Researcher: The target is a DUF928 domain-containing protein from Leptothoe kymatousa.

Target sequence: MVQRYKTLCLLALIGGGFCIQEHATAQVTDQLTESTRVRDSLPADNWSFWPDDNDQPPQRTVSGASRGNCSADDLVALMPSSQYGMTSKSRPEVLVATAVESPRKALFSIQSTDDYYYETYVELPDTSGIVSLSLPPEAPELAADELYQWSLILMCNERLRPDSPALQGWIKTHPLENTLARASLDQATEYRNAHLWYDMISLLADLRIQEPNNQDVHDAWHSILDVTNLTDVANEPILN

Starting nanobody, numbered sequentially: EVQLVESGGGLVQAGGSLRLSCVASGIKFSLFFVAWYRQPPGNERDWVATISAHYTDYADSVKGRFTVSRDNAKNTLYLQMNSLEPEDTATYYCWDLFPQIWGQGTLVTVSS

Backbone model:
């Protein structure tokens, strides 16, 4: 049985260290202050595989259909280059970096080949940053061991056009965890080792918010974005 | 293996009406996010209408004259075209986002 214990404390380390975080872990893996290992254990090569060789993500035409002030160039999905990720959550968070000058309406949708479909309007911020998109509570939960495709389609000039600038990605649901996870760098390492991209990246984003002065969190975040070729958005603030 | 087949095109006089159909085959999931496009002779494909689970939208040139609808029990997308104008002459295509595929097209000719 895995139990989570957390104690957050501020500790000065080399020249001004901050938080040493107590991790709630199983008695075998309970390790306080092991944040350095998360940085060392997040190499990029674990994110380039596909479990089903015949299922490639569709390559969206990146330029979008619209010219002028509506472009996908300012949208970046925080995804590996494969656009594929796994999750153990029934409502995973999808992270998207925006750099738009003005608010935009968009349509966020998730679909499977097995008649799951959900769509919702989202309003993107008028500032640059990283936003989290997820199924709201009224949406049906994702089932375990299923493949889903999500999309985010910009509504250029308030129009819903399929050829509008868009992002897409794949979600493969793993068997759902029955253990509640607490935010910690050790937990992020566990998600990374299990190839749970959505769980890992959203937990790191949460840690950036909760521990803004934690250098180990900063290093882990930048390391994973560097190795997934997302360096350009690594300094963006987490919005929400 | 997924295919979209349009039908219902033809020659019609200005002011007339046509109803286009687009039937999906080779899959068993519903048409949730689908669209109509058209390609006038010698021109690029232009967006006409979109329908999703809860949303519809139309190009300004067809709004009020065209209505998109679907019947998921039949895996069929429809485009009702009323008050047709010669400028509506085009090959009409359906599009399905999941998976991203095009139909073969059906020609509509509107004579003055």
């Amino acid at each position: 049985m895995v139990q989570r214990y957390k104690t957050l404390c501020l500790l000065a380390l080399i020249g001004g260290g901050f938080c040493i975080q107590e991790h709630a872990t199983a008695q075998v893996t309970d390790q306080l202050t092991e944040s350095t290992r998360v940085r060392d254990s997040l190499p990029a090569d674990n994110w380039s595989f596909w479990p089903d060789d015949n299922d490639q993500p569709p390559q969206r035409t990146v330029s979008g259909a619209s010219r002028g002030n509506c472009s996908a160039d300012d949208l970046v999905a925080l995804m590996p280059s494969s656009q594929y990720g796994m999750t153990s959550k029934s409502r995973p968070e999808v992270l998207v970096a925006t750099a738009v000058e003005s608010p935009r309406k968009a349509l966020f949708s998730i679909q499977s080949t097995d008649d799951y479909y959900y769509e919702t309007y989202v309003e993107l911020p008028d500032t640059s940053g990283i936003v989290s998109l997820s199924l709201p509570p009224e949406a049906p939960e994702l089932a375990a061991d299923e493949l889903y495709q999500w999309s985010l389609i910009l509504m250029c000039n308030e129009r819903l056009r399929p050829d509008s600038p868009a992002l897409q990605g794949w979600i493969k649901t793993h068997p759902l965890e029955n253990t509640l996870a607490r935010a910690s760098l050790d937990q992020a390492t566990e998600y990374r080792n299990a190839h749970l991209w959505y769980d890992m990246i959203s937990l790191l984003a949460d840690l950036r918010i909760q521990e803004p002065n934690n250098q180990d969190v900063h290093d882990a975040w930048h390391s994973i974005l560097d190795v997934t070729n997302l360096t350009d958005v690594a300094n963006e603030p987490i919005l929400n | 293996e997924v295919q979209l087949v349009e039908s219902g095109g033809g020659l019609v006089q200005a002011g007339g009406s046509l109803r286009l159909s687009c039937v999906a085959s080779g899959i068993k999931f519903s048409l949730f996010f689908v669209a109509w496009y058209r390609q006038p002779p010698g021109n690029e494909r232009d967006w006409v209408a979109t329908i999703s689970a809860h949303y519809t939208d139309y190009a300004d040139s067809v709004k009020g004259r065209f209505t998109v609808s679907r019947d998921n029990a039949k895996n069929t997308l429809y485009l009702q075209m009323n008050s047709l104008e010669p400028e509506d002459t085009a090959t009409y295509y359906c599009w399905d986002l999941f998976p991203q595929i095009w139909g073969q097209g059906t020609l509509v000719t509107v004579s003055s």

Modeller: All structures and binding effects here are predictions, not measurements, and may be mistaken.

Researcher: The first candidate swaps the binder's A to Q at position 53 and Y to G at position 55. What happens?

Modeller: It scores below the parent, our starting nanobody. In CDR2, Q53 keeps target Y117 and E119 and adds Y118, but glycine loses the tyrosine's packing against target Y121 and L160. The pose shifts, and the lost packing may outweigh the gain.

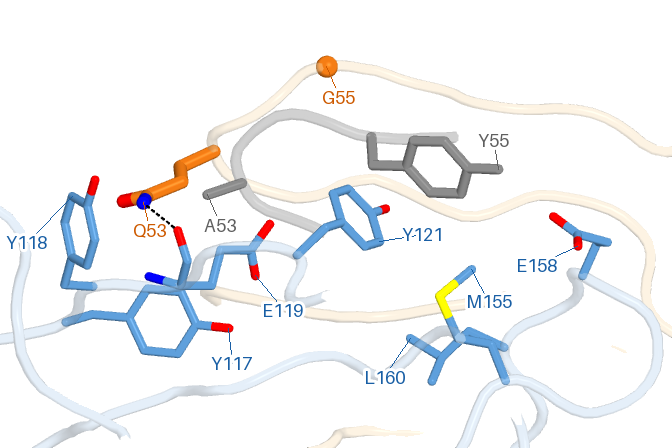
A to Q at position 53 and Y to G at position 55 near target Y117, E119, Y121 and L160, with old side chains gray, new ones orange and target residues blue. Only one of the repeated predictions is pictured each time, with dashes for its possible hydrogen bonds; a bond that most other predictions lack is treated as absent in the text.

Researcher: What about A to R at position 53, Y to G at position 55 and L to H at position 97?

Modeller: That scores far below the parent. The original residues touch target Y117, E119, Y121, L160 and I153. No reliable pose emerges, so the new contacts are unknown.

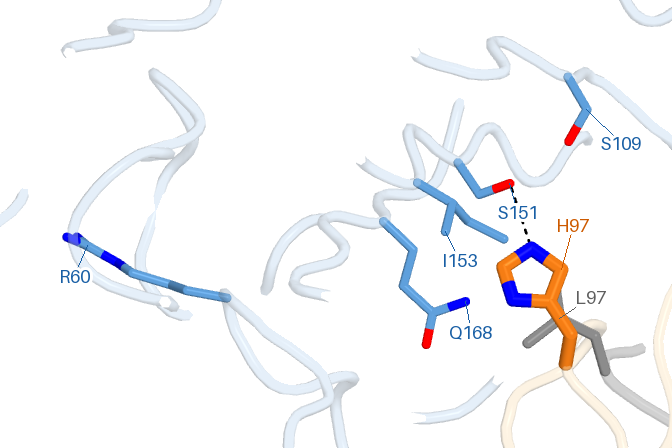
L to H at position 97, near target S151 and I153.

Researcher: And F to L at position 29, S to H at position 30 and Y to F at position 58?

Modeller: It is far inferior by the score. In the parent, F29 rests against target T113, S30 only grazes the target, and Y58's backbone bonds to target R159. The candidate's placement is too uncertain to explain the drop.

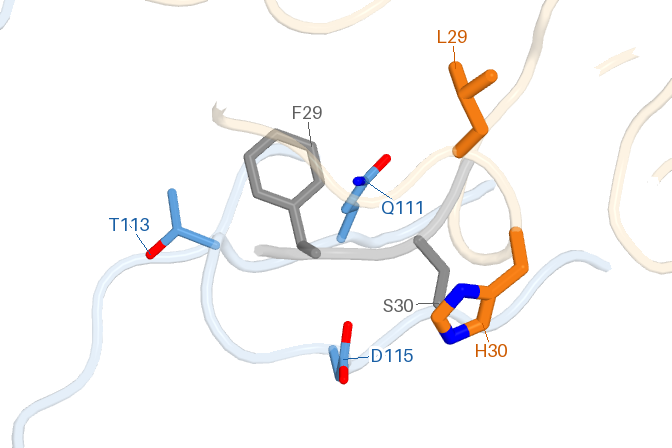
F to L at position 29 and S to H at position 30, overlaid on the parent's pose near target Q111, T113 and D115.

Researcher: How does L to F at position 97 fare?

Modeller: It scores about level with the parent, which stays. The CDR3 ring keeps leucine's contact with target I153 and adds P162, but binder F33 loses target L107, among other shifts. Gains and losses may cancel.

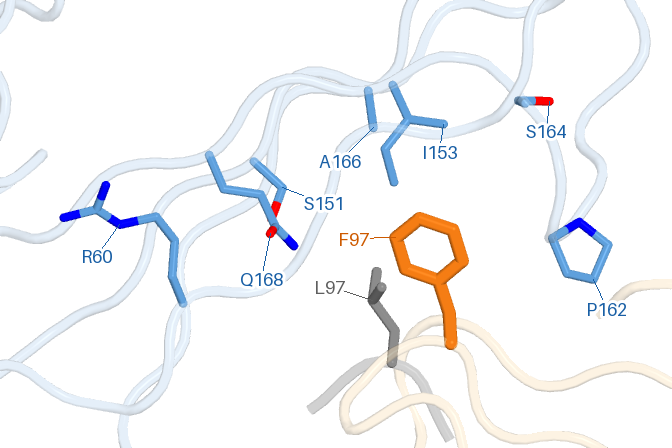
L to F at position 97, near target I153 and P162.

Researcher: Take F to T at position 33 with S to D at position 52.

Modeller: The pair is computed to be strongly unfavorable, with no dependable pose. Binder F33 lies against target L107, I153 and L160, while S52 hydrogen-bonds to target E119. Threonine probably covers less of that hydrophobic patch, and aspartate may repel the glutamate.

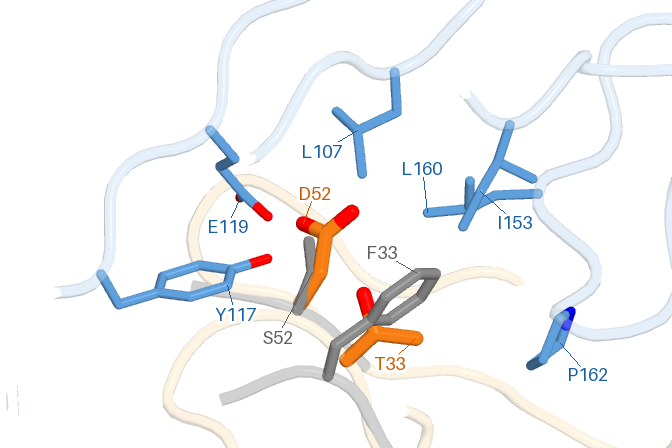
F to T at position 33 and S to D at position 52, overlaid on the parent's pose near target L107, E119, I153 and L160.

Researcher: What of F to L at position 29, F to W at position 32 and Y to V at position 55?

Modeller: This scores below the parent. The original rings meet target T113, Q111, Y117, Y121 and L160. Their replacements cannot be placed reliably, leaving the cause open.

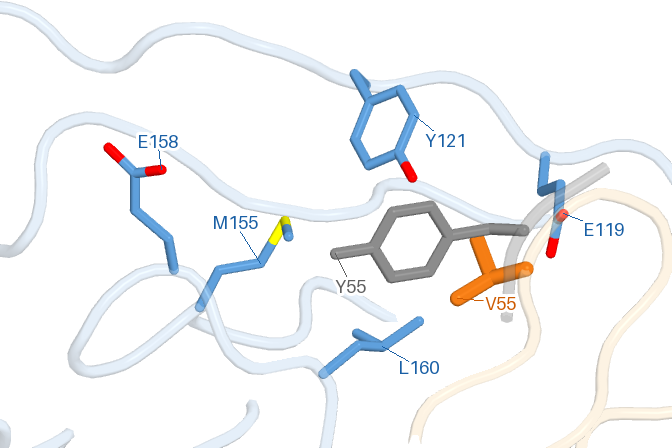
Y to V at position 55, near target Y121 and L160.

Researcher: And F to L at position 29, F to Y at position 33 and D to Y at position 57?

Modeller: By the score it is inferior, and its pose is uncertain. The swaps alter the contact with target T113, add a hydroxyl to a ring facing hydrophobic residues, and remove the charge that pairs with target R159. Any could contribute.

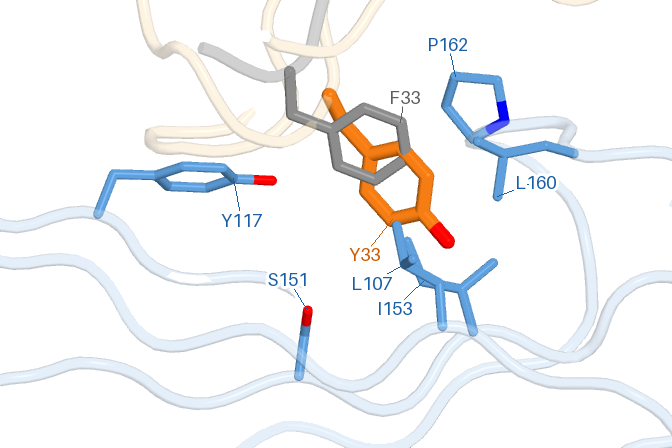
F to Y at position 33, overlaid on the parent's pose near target L107, I153 and L160.

Researcher: Consider A to R at position 53, Y to G at position 55 and D to Y at position 57.

Modeller: It scores far below the parent. No trustworthy pose is available, but removing both the ring against target Y121 and the salt bridge to target R159 plausibly undermines CDR2.

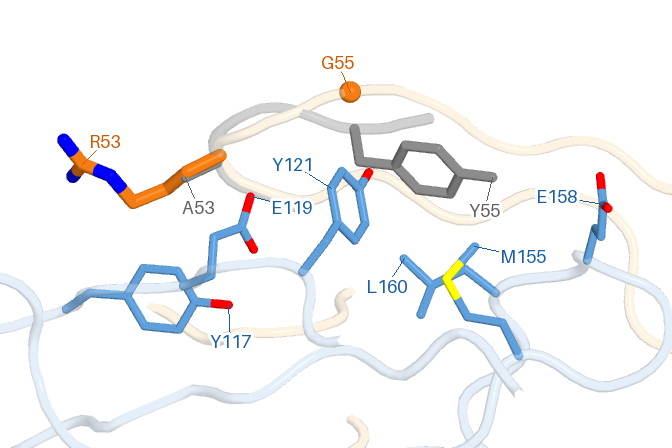
A to R at position 53 and Y to G at position 55, overlaid on the parent's pose near target E119, Y121 and L160.

Researcher: What about F to S at position 29, F to Y at position 32 and Y to K at position 55?

Modeller: This scores above the parent and replaces it. Binder S29 only brushes target T113, where phenylalanine packed. Y32 keeps target Y117 and gains a hydrogen bond to the backbone of D115. K55 retains target Y121 and L160 and adds M155, as lysine's long hydrocarbon stem can pack much as a ring does. The credit cannot be divided.

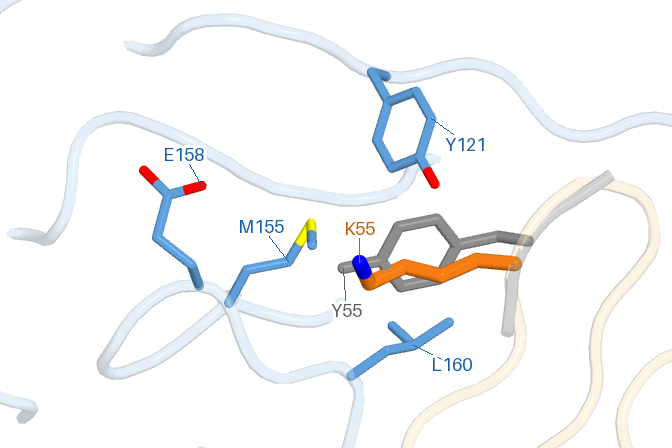
Y to K at position 55, near target Y121, M155 and L160.

Researcher: From there, S to H at position 30 and D to W at position 57?

Modeller: Together they are computed to be strongly unfavorable. H30 turns a glancing contact with target D115 into a hydrogen bond. W57 leans on target L160 but loses aspartate's bond to that backbone and its contact with R159, while binder K55 leaves target Y121 and M155. The bulky ring may unsettle CDR2.

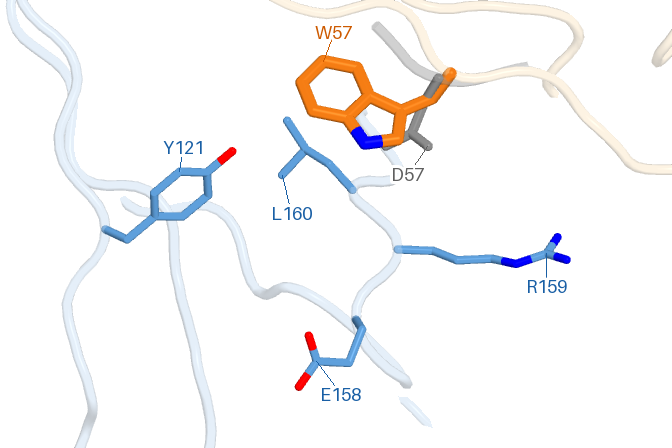
D to W at position 57, near target R159 and L160.

Researcher: And Q to S at position 100?

Modeller: It scores below the parent. In CDR3, glutamine touches target P58 and hydrogen-bonds to Q168. Serine bonds to the backbone of target Q59 instead, perhaps being too short to reach Q168.

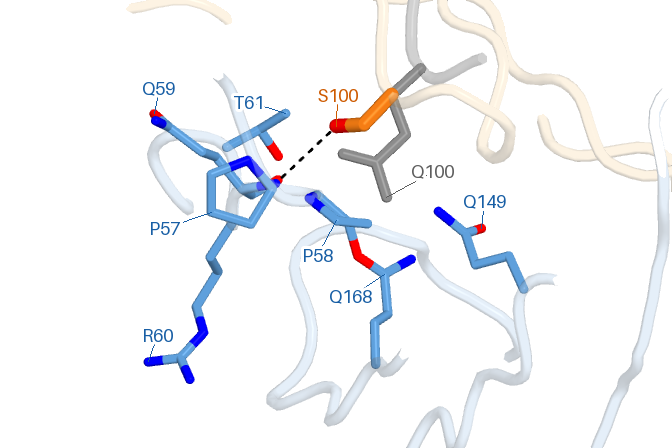
Q to S at position 100, near target P58, Q59 and Q168.

Researcher: How about S to G at position 30 with A to Y at position 59?

Modeller: The candidate is superior by the score and becomes the parent. Neither position makes much contact before or after, so local contacts do not explain it. Elsewhere, binder W95 gains packing against target V62, and W102 bonds to the backbone of target T61.

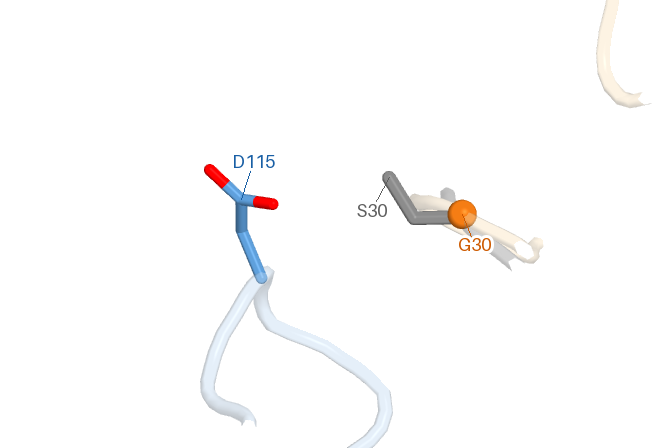
S to G at position 30, near target D115.

Researcher: Take F to I at position 33, F to Q at position 98 and Q to N at position 100.

Modeller: That scores far below the parent. I33 keeps target L107 but loses Y117, I153 and L160. Q98 trades broad aromatic packing for hydrogen bonds around target Q111, Q149 and W150. N100 loses the bonds to target T61 and Q168. The new polar contacts apparently cannot compensate.

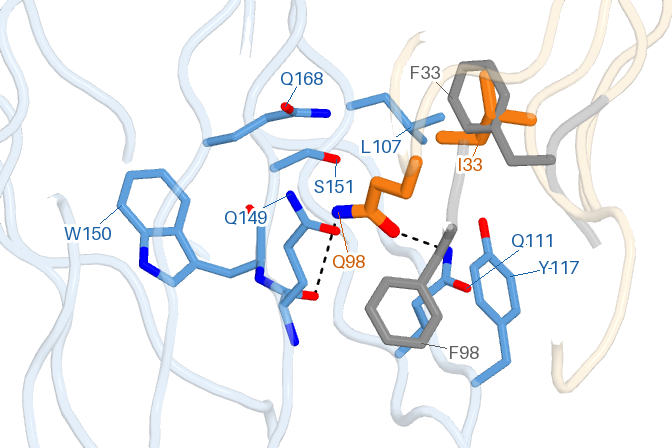
F to Q at position 98 and F to I at position 33, near target L107, Q111, Q149 and W150.

Researcher: What does L to H at position 97 do alone?

Modeller: It is computed to be favorable and is carried forward. In this parent leucine only skims target S151, whereas histidine hydrogen-bonds to it, suggesting that a polar partner suits the site. Binder S29 and G30 also gain bonds to target Q111. The earlier drop involving this swap may reflect its companions or the different parent.

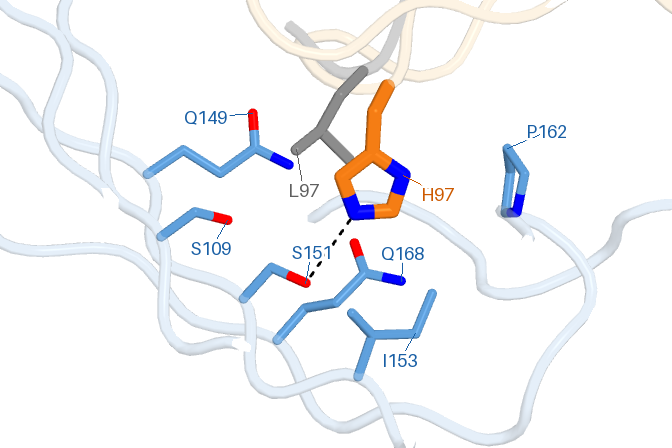
L to H at position 97, near target S109, Q149 and S151.

Researcher: And T to M at position 50 with H to A at position 54?

Modeller: The pair is far inferior by the score. In CDR2, methionine spreads across target L160, R161 and P162 but loses threonine's bond to the L160 backbone. A54 keeps only its backbone bond to target E119, and binder S52 loses its bond there. The missing hydrogen bonds probably matter more than the added packing.

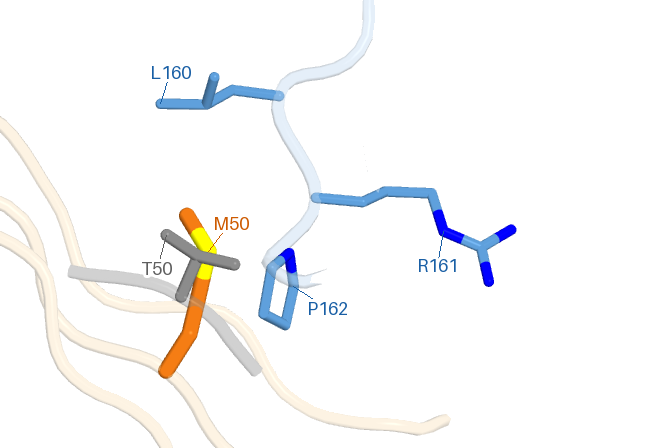
T to M at position 50, near target L160, R161 and P162.

Researcher: What about Y to Q at position 58?

Modeller: It scores below the parent. Tyrosine scarcely reaches target R159, and glutamine makes no lasting contact. The effect may be indirect, since binder K55 loses target Y121 and E158, and D57 loses its packing against target R159.

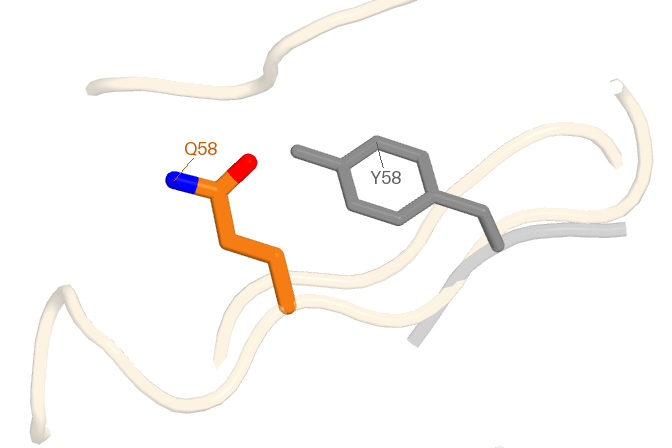
Y to Q at position 58, with the parent overlaid on the new pose and no target residue near enough to draw.

Researcher: Consider Y to W at position 32, S to G at position 52 and A to G at position 53.

Modeller: These are computed to be strongly unfavorable. W32 still meets target Y117, but G52 loses the bond to target E119. G53 gives up target Y117 and E119 for a backbone bond to Y121. Adjacent glycines may also loosen CDR2.

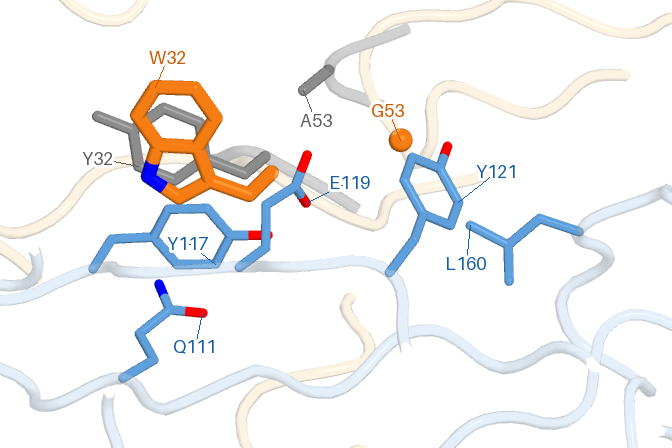
A to G at position 53 and Y to W at position 32 near target Y117, E119 and Y121, with the parent overlaid on the new pose.

Researcher: Which design comes out best?

Modeller: The one carrying S29, G30, Y32, K55, Y59 and H97, which scores far above the start.

Final sequence: EVQLVESGGGLVQAGGSLRLSCVASGIKSGLYFVAWYRQPPGNERDWVATISAHKTDYYDSVKGRFTVSRDNAKNTLYLQMNSLEPEDTATYYCWDHFPQIWGQGTLVTVSS

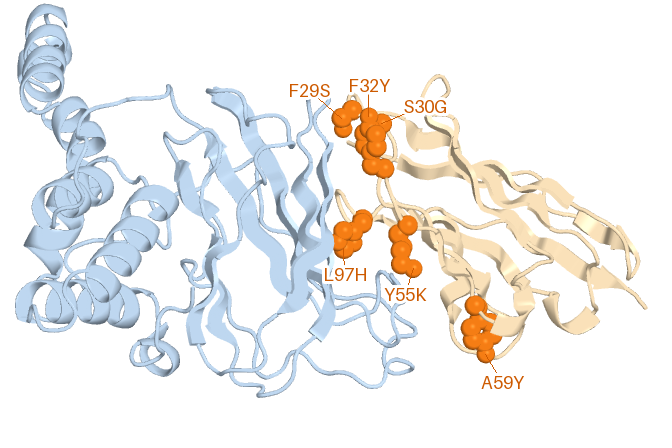
The final complex, with the target pale blue, the binder pale orange and side chains that differ from the start as orange spheres.

Researcher: What does this target want from a binder?

Modeller: The predictions favor aromatic packing alongside well-placed hydrogen bonds. Binder F33 covers target L107, I153 and L160, Y32 meets target Y117, and F98 lies against target Q111 and Q149. In CDR3, they favor histidine at 97 for target S151 and glutamine's reach at 100 for target Q168.

In CDR2, they favor keeping S52, A53 and H54 around target E119, compact polar T50 and D57 on the target's L160 backbone, and a long side chain at 55 against target Y121. Binder Y58 seems to give indirect support, while 29 and 30 can be small.

They argue against shrinking binder F33, stripping CDR2 side chains down to glycine, or putting bulky residues at 50 and 57, though those warnings rest on combined swaps.